The target is an EfeO-type cupredoxin-like domain-containing protein from Burkholderiales.

Target sequence: MVLGAAWLVCPGLADAAPATHTVVIEDMQFKPATLAVRRGDRVAWVNRDLVPHTVTAPGMLDSGPIAAGATWSAVVGHPGRLRYLCSLHPTMNATLSVEDTP

Starting minibinder sequence: MSPEFERRAQALIRRLIKRASAKVREFKKDPTEENREAAIGHFGALKAVYITLLVDEGVKFEPSVIREIDELGKELMAALAA

Co-folded model of the target and the binder:
């Protein structure tokens, strides 16, 4: 299994991987409420609240219910400013700013 | 249900009462459409979380918390009617 060993000693591939960003859902808020990322990055929403929440932007993001304590992630591929909300609690909203610079 | 979960649930509801109360107060002081929507939305979020914790998680809230939510709802309805 020579390929497995090559995988383990190739740190350059890890350096080329897209960045991962975290949004914490807590106290009925998305934290941070505005997040700048690059196209192709991954964003993980970590629900630290006691009730389910969603990450919803029609046609762009649709997590469905993220249970209390659970995480949902997505790769953000469309450049521009994207507003999203929790469809269960619509006073909860936030913004992704997706840069078109890989 | 763990005592930690119940403590966090009680604390969350009290914070949401304060937050919704502030929005109702702001709407009463300055009745713009934006403030109306914020008051309605924040009270709605409070009620939704309260019902989820009560029904789905079985949290038992103090009678004073229940009264505060009820009185805030009456206050909001009166403000919307004015």
């Amino acid at each position: 299994m020579v390929l497995g060993a090559a995988w383990l000693v190739c740190p350059g591939l890890a350096d080329a991987a897209p960045a991962t960003h975290t949004v914490v859902i807590e106290d009925m808020q998305f934290k941070p409420a505005t997040l700048a990322v690059r196209r192709g990055d991954r964003v993980a929403w970590v629900n630290r609240d006691l009730v389910p929440h969603t990450v919803t932007a029609p046609g762009m993001l649709d997590s469905g219910p993220i249970a209390a304590g659970a995480t949902w992630s997505a790769v953000v591929g469309h450049p521009g400013r994207l507003r999203y909300l929790c469809s269960l609690h619509p006073t909860m909203n936030a913004t992704l700013s997706v840069e078109d610079t890989p | 249900m763990s005592p930690e979960f119940e403590r966090r649930a009680q604390a969350l509801i009290r914070r949401l009462i304060k937050r919704a109360s502030a929005k109702v107060r702001e709407f009463k002081k300055d009745p713009t459409e934006e403030n109306r929507e914020a008051a309605i939305g924040h009270f709605g979020a409070l009620k939704a979380v309260y019902i989820t914790l009560l029904v789905d998680e079985g949290v038992k809230f103090e009678p004073s918390v229940i009264r505060e939510i009820d009185e805030l709802g009456k206050e909001l309805m009166a403000a919307l009617a004015a």

All structures and binding effects described here are computed predictions, and none has been measured.

The first variant changes Ala45 to Asn in the binder's second helix, and it is predicted to bind more strongly than the starting design. Alanine only grazes the target's Met28, His89 and Thr91. Asparagine reaches far enough to pack against Met28 and His89, and it forms a hydrogen bond with Thr91. The gain probably comes from filling this space with a side chain that has a polar tip. This variant becomes the running best.

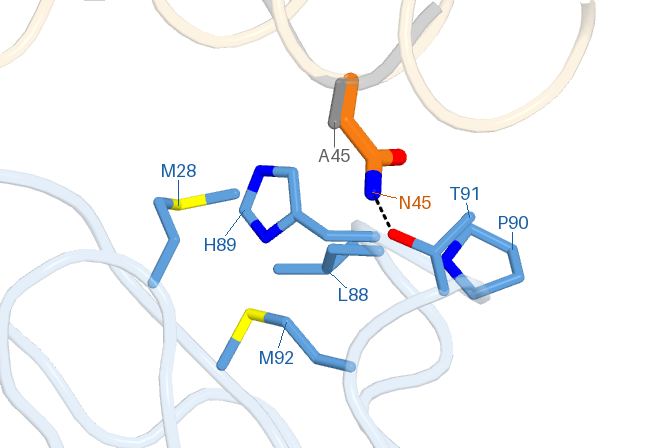
Binder Ala45 to Asn near the target's Met28, His89 and Thr91, with the old side chain in gray, the new one in orange and target residues in blue. Throughout, dashed lines are the polar contacts of just the one model drawn; some don't hold up in repeat predictions, and the text doesn't count them.

The next variant combines Leu12 to Met in the first helix with Glu68 to Asp in the third, and the modelled interaction benefits. Leucine makes only glancing contact with the target's Asp27, Met28, Asp49 and Leu50, whereas the unbranched, flexible methionine settles against Met28 and Leu50. Neither residue at position 68 touches the target steadily. Elsewhere, binder Val49 gains contact with target His89, and binder Arg8 loses its hydrogen bond to the backbone of target Arg48. Met12 is the likelier cause, but the mutations are not tested separately. Both are carried forward.

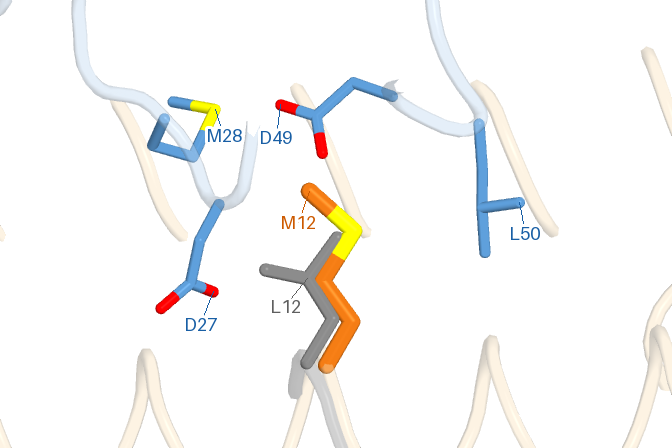
Binder Leu12 to Met, with the target's Asp27, Met28, Asp49 and Leu50.

For Asn45 to Asp, the prediction is better binding. Aspartate gives up asparagine's packing on target Met28 but keeps the contact with His89 and the hydrogen bond to Thr91. It also packs against Thr91 and hydrogen-bonds to its backbone. The two side chains are nearly the same size, so the difference is probably chemical: a carboxylate is well suited to accepting hydrogen bonds from both a threonine hydroxyl and a backbone NH. Asp45 joins the running best.

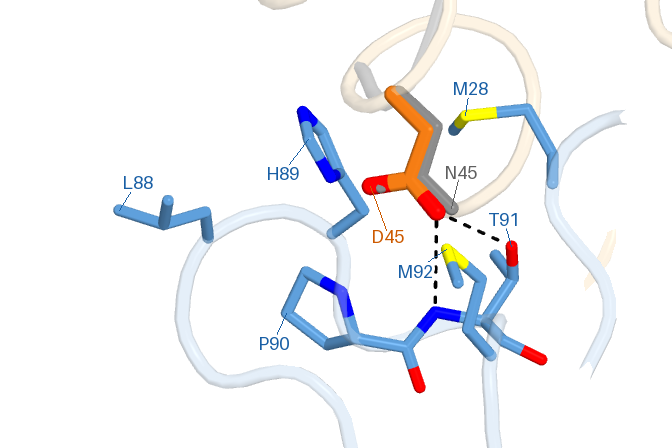
Binder Asn45 to Asp beside the target's Met28, His89 and Thr91.

Against the running best, a variant with Arg19 to Trp in the first helix and Val49 to Leu in the second ranks far lower for predicted binding. Arginine forms a salt bridge with target Asp27 and a hydrogen bond to its backbone. Tryptophan loses both and merely brushes Gln29. Leucine keeps valine's packing on the target's Met28 and Val51 but loses His89. Binder Arg8 regains its bond to the target's Arg48 backbone. Losing the hold on Asp27 is a plausible cause, although either mutation could contribute, and neither is kept.

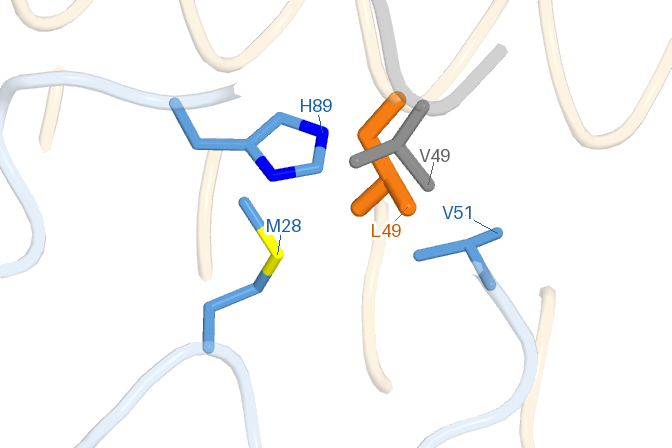
Binder Val49 to Leu, with the target's Met28, Val51 and His89.

With Phe5 to Met and Arg8 to Trp, both early in the first helix, predicted binding is diminished. Phenylalanine packs on target Leu50, which methionine hardly reaches, while tryptophan rests on Leu50 as arginine does. Binder Met12 also loses Leu50, and binder Leu53 picks it up. The packing around this target leucine seems to be rearranged for the worse, though this variant cannot say which mutation is responsible. Both are dropped.

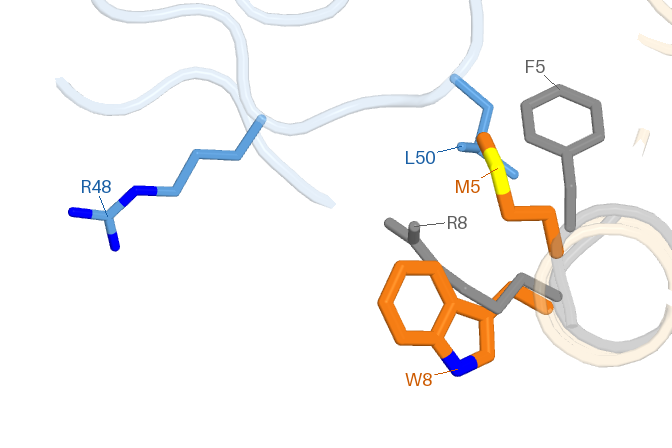
Binder Arg8 to Trp and Phe5 to Met near the target's Arg48 and Leu50.

Pairing Ala9 to Ile with Arg19 to Lys, again in the first helix, is strongly unfavorable for predicted binding. Isoleucine turns alanine's faint contact with target Leu50 into real packing. Lysine keeps the positive charge but loses both the salt bridge and the backbone hydrogen bond to target Asp27. Arginine's longer reach and broad guanidinium group may be what this site needs. That would fit the tryptophan result, but both replacements of Arg19 come with a second mutation. The running best is unchanged.

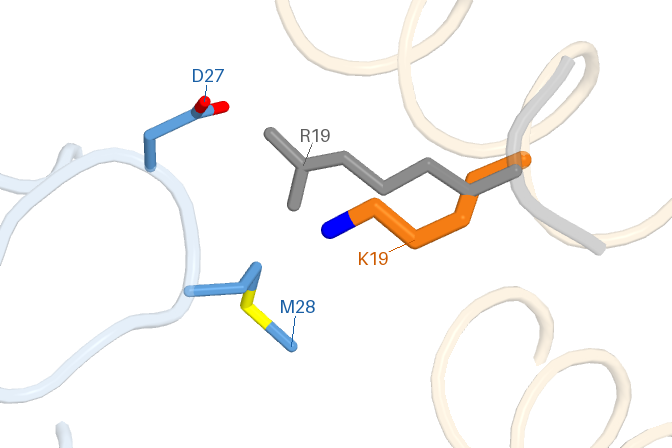
Binder Arg19 to Lys beside the target's Asp27 and Met28.

A variant carrying Phe5 to Met and Met12 to Ile is predicted to be a weaker binder than the running best. Met5 again falls short of target Leu50. Met12 in the running best lies across the target's Met28, Asp49 and Leu50, whereas isoleucine only skims Asp27, perhaps because it is shorter and branches close to the backbone. The bond from binder Arg8 to target Arg48 returns, but both mutated positions lose packing, and neither mutation is retained.

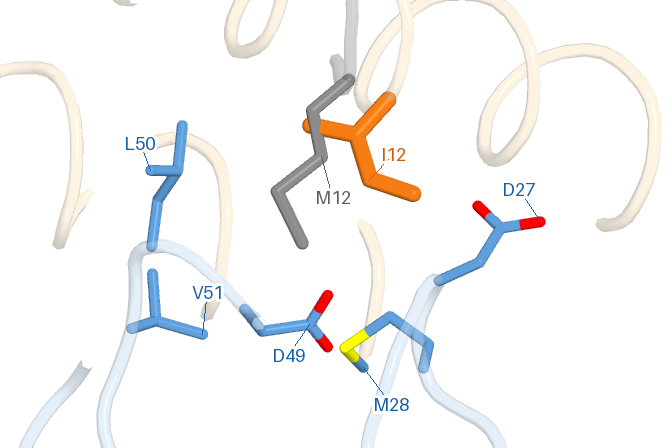
Binder Met12 to Ile, with the target's Asp27, Met28, Asp49 and Leu50.

When Ala48 in the second helix changes to His, the modelled interaction is essentially unaffected. Alanine sits just at the edge of contact with the target's Leu88 and His89. Histidine packs on both and hydrogen-bonds to His89. These added contacts bring no clear gain, possibly because ordering a larger side chain and stripping water from it costs about as much as they return. The running best keeps Ala48.

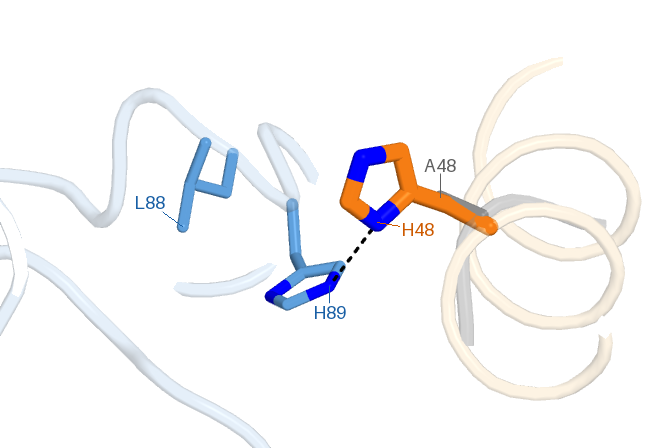
Binder Ala48 to His next to the target's Leu88 and His89.

The forecast for Asp45 to Gln is much worse binding. Glutamine still hydrogen-bonds to target Thr91, but it loses the bond to that residue's backbone and packs on Met28 in place of His89 and Thr91. Nearby, binder His42 lets go of Thr91 and binder Val49 of His89, while the Arg8 bond to target Arg48 reappears. The longer, neutral side chain seems to unseat the second helix from this target loop. Asp45 stays.

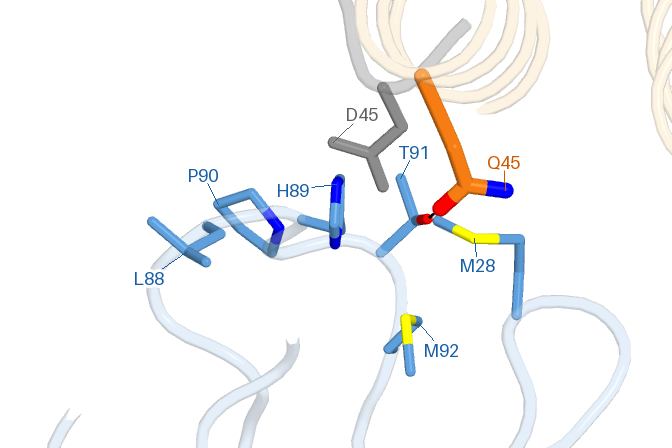
Binder Asp45 to Gln among the target's Met28, His89 and Thr91.

Compared with the running best, the Thr52 to Ile variant ranks lower for predicted binding. Both side chains pack from the second helix onto target Val51, and the only other change is the return of the bond from binder Arg8 to target Arg48. The contacts do not explain the loss. Isoleucine may be a little too bulky here, even though a nonpolar side chain would seem to suit a valine. Thr52 is retained.

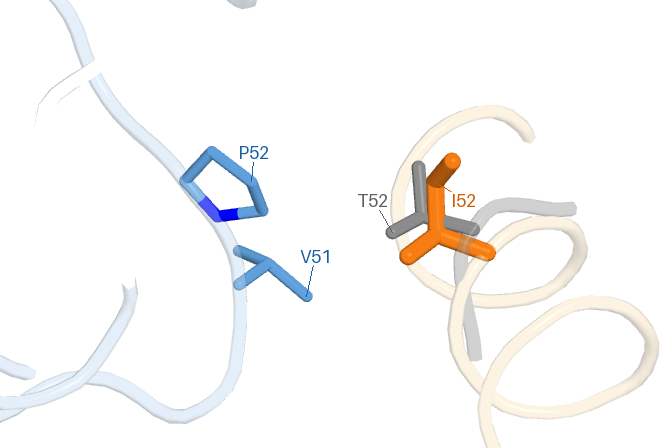
Binder Thr52 to Ile beside the target's Val51 and Pro52.

With His42 to Phe in the second helix, predicted binding is preserved. Each ring packs on target Thr91, and no other contact changes. This suggests that the position supplies a surface for the threonine to rest against and that histidine's polar nitrogens matter little. With no clear gain, the running best keeps His42.

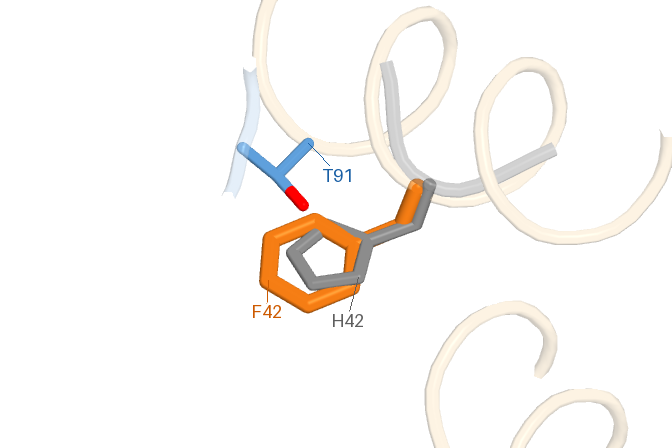
Binder His42 to Phe against the target's Thr91.

Arg8 to Lys is about neutral for predicted binding. Arginine packs on target Leu50, while lysine only just touches it. That contact appears to contribute little, and another long, flexible, positively charged side chain serves about as well. Arg8 remains in place.

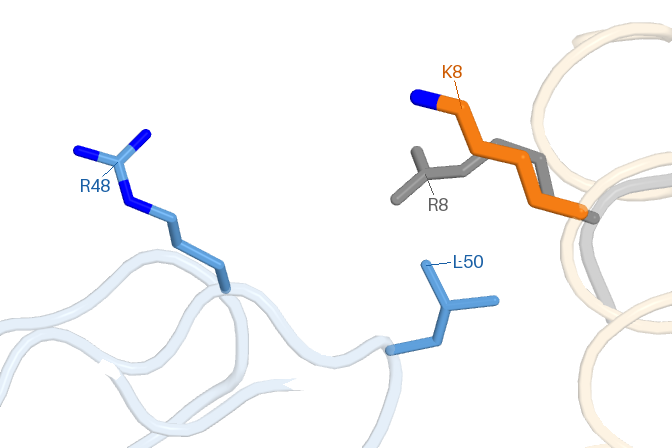
Binder Arg8 to Lys near the target's Arg48 and Leu50.

The Asp45 to Leu variant is expected to be a far weaker binder than the running best. No reliable bound arrangement emerges, so its contacts cannot be described. Leucine has roughly the shape of aspartate but cannot reproduce its hydrogen bonds to the side chain and backbone of target Thr91. A nonpolar group here would probably leave those partners covered and unsatisfied. The mutation is discarded.

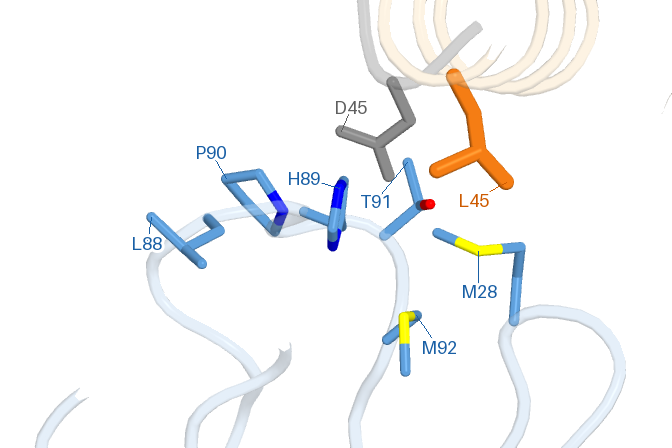
Binder Asp45 to Leu, with the target's Met28, His89 and Thr91.

Changing Arg15 to Glu in the first helix leaves the modelled interaction much as it was. Arginine packs on target Asp27 and forms a salt bridge with it, whereas glutamate makes no lasting contact. Binder Arg19 also loses its salt bridge to Asp27, though it keeps the backbone hydrogen bond. Such tolerance of a charge reversal suggests that these salt bridges are worth little, and that any special value of Arg19 lies more in its bond to the backbone. Arg15 stays.

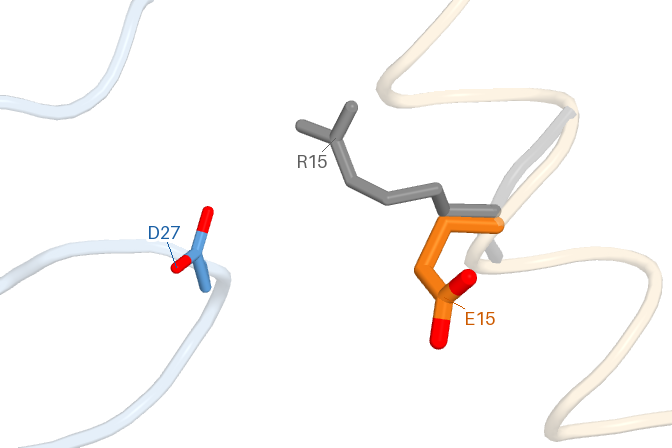
Binder Arg15 to Glu beside the target's Asp27.

For Leu53 to Gln in the second helix, the outlook is worse binding. Both residues pack on target Val51, so the contacts alone do not account for the difference. A reasonable inference is that valine offers the glutamine amide no hydrogen-bonding partner, making it a poorer match than leucine's nonpolar surface. The running best keeps Leu53.

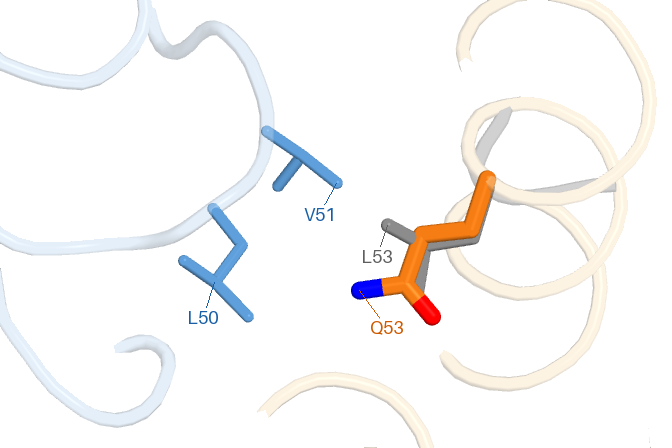
Binder Leu53 to Gln, with the target's Leu50 and Val51.

Tested on its own against the running best, Arg8 to Trp ranks far lower for predicted binding. Tryptophan packs on target Leu50 just as arginine does, and the contacts show no cause for the drop. Since lysine is tolerated, the rigid bulk of the ring or the loss of positive charge may be responsible. This mutation could therefore account for the earlier loss when it was paired with Phe5 to Met, although that pair fares less badly. It is not kept.

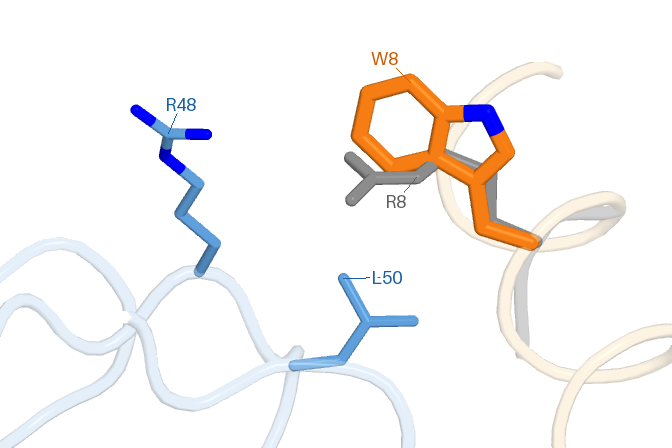
Binder Arg8 to Trp near the target's Arg48 and Leu50.

With Met12 to Phe, predicted binding holds at about the same level. Phenylalanine matches methionine's packing on the target's Met28, Asp49 and Leu50 and extends it to Asp27. The site seems to accept either a flexible chain or a flat ring, provided it spans these residues, which leucine and isoleucine do not. Met12 remains in the running best.

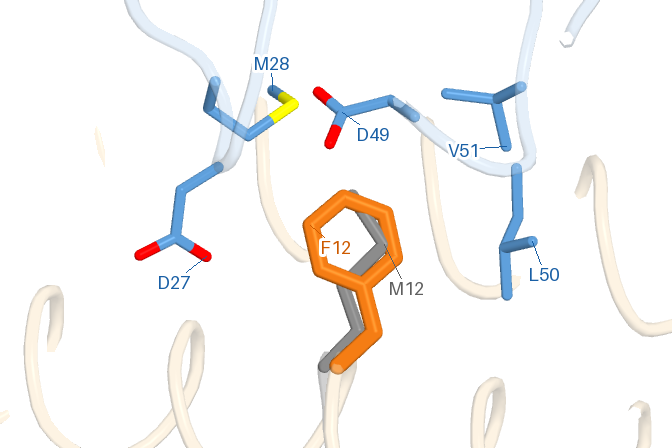
Binder Met12 to Phe across the target's Asp27, Met28, Asp49 and Leu50.

Returning Asp45 to Ala, the starting residue, is strongly unfavorable for predicted binding. The hydrogen bonds to target Thr91 and the packing on His89 disappear, leaving only light contact with Met28 and Thr91. Binder Val49 loses His89 as well. Because alanine is too small to crowd anything, the loss suggests that aspartate's own interactions anchor this part of the helix. Asp45 is kept.

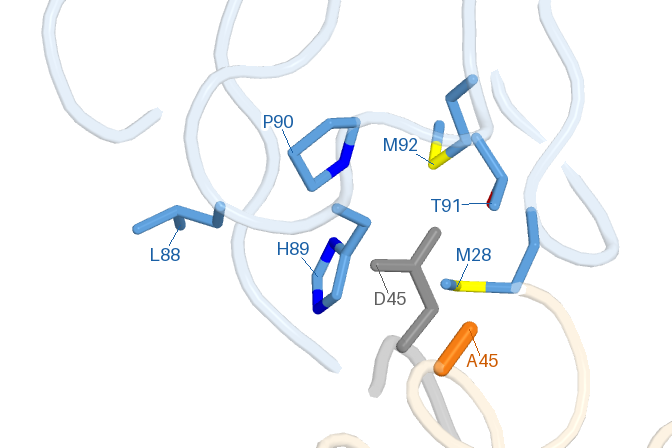
Binder Asp45 to Ala near the target's Met28, His89 and Thr91.

The Phe5 to Ile variant is predicted to bind about as well as the running best. Isoleucine scarcely reaches target Leu50, and binder Met12 loses that contact too. Meanwhile binder Leu53 gains it, and Arg8 recovers its hydrogen bond to the backbone of target Arg48. These shifts may offset each other, and the phenylalanine ring does not appear essential. Phe5 stays.

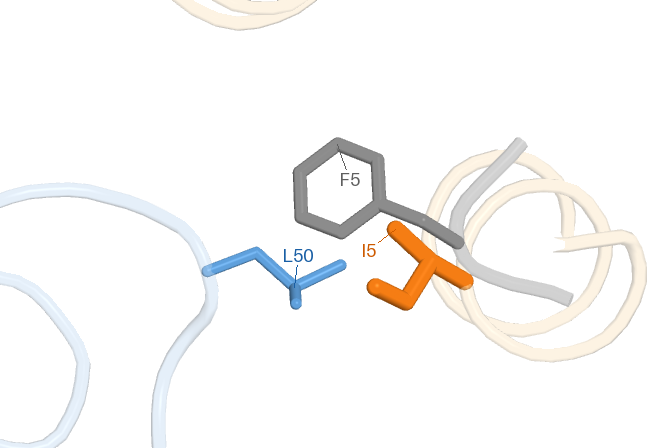
Binder Phe5 to Ile next to the target's Leu50.

The best design overall carries Leu12 to Met, Ala45 to Asp and Glu68 to Asp. It is predicted to bind far better than the starting design, and its interface is modelled with confidence.

Final sequence: MSPEFERRAQAMIRRLIKRASAKVREFKKDPTEENREAAIGHFGDLKAVYITLLVDEGVKFEPSVIRDIDELGKELMAALAA

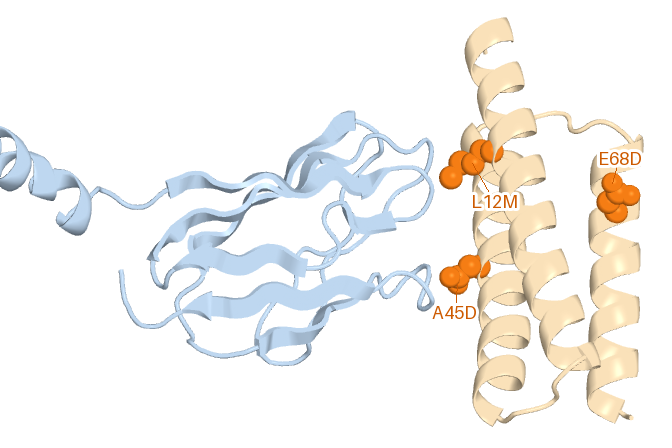
The whole final complex, with the target in pale blue, the binder in pale orange and the side chains that differ from the start as orange spheres.

On this target, the predictions favor a binder that lays two helices across the loops bearing Asp27 and Met28, Asp49 to Val51, and His89 to Thr91. The clearest preference is for aspartate at binder position 45, a short acidic side chain that bonds to both the hydroxyl and the backbone of target Thr91. Asparagine is less effective, and alanine, glutamine and leucine are far worse.

Around that anchor, the predictions favor well-fitted packing on the target's Met28, Leu50 and Val51. Binder position 12 does well with methionine or phenylalanine, and position 53 prefers nonpolar leucine to glutamine. Position 52 prefers threonine to the larger isoleucine. Binder Val49 and the untested Leu16 complete this patch. Binder Arg19, with its bond to the backbone of target Asp27, is best retained, although the evidence for it and for Val49 comes only from paired mutations.

There is more freedom elsewhere in the binder: Ile5, Lys8, Glu15, Phe42 and His48 are each tolerated singly, while tryptophan at position 8 should be avoided. An added contact is not enough to predict better binding, as binder His48 shows, and the bond from binder Arg8 to the target's Arg48 backbone appears in several weaker variants. The predictions favor securing the target's Thr91 first, then matching its nonpolar residues closely without excess bulk.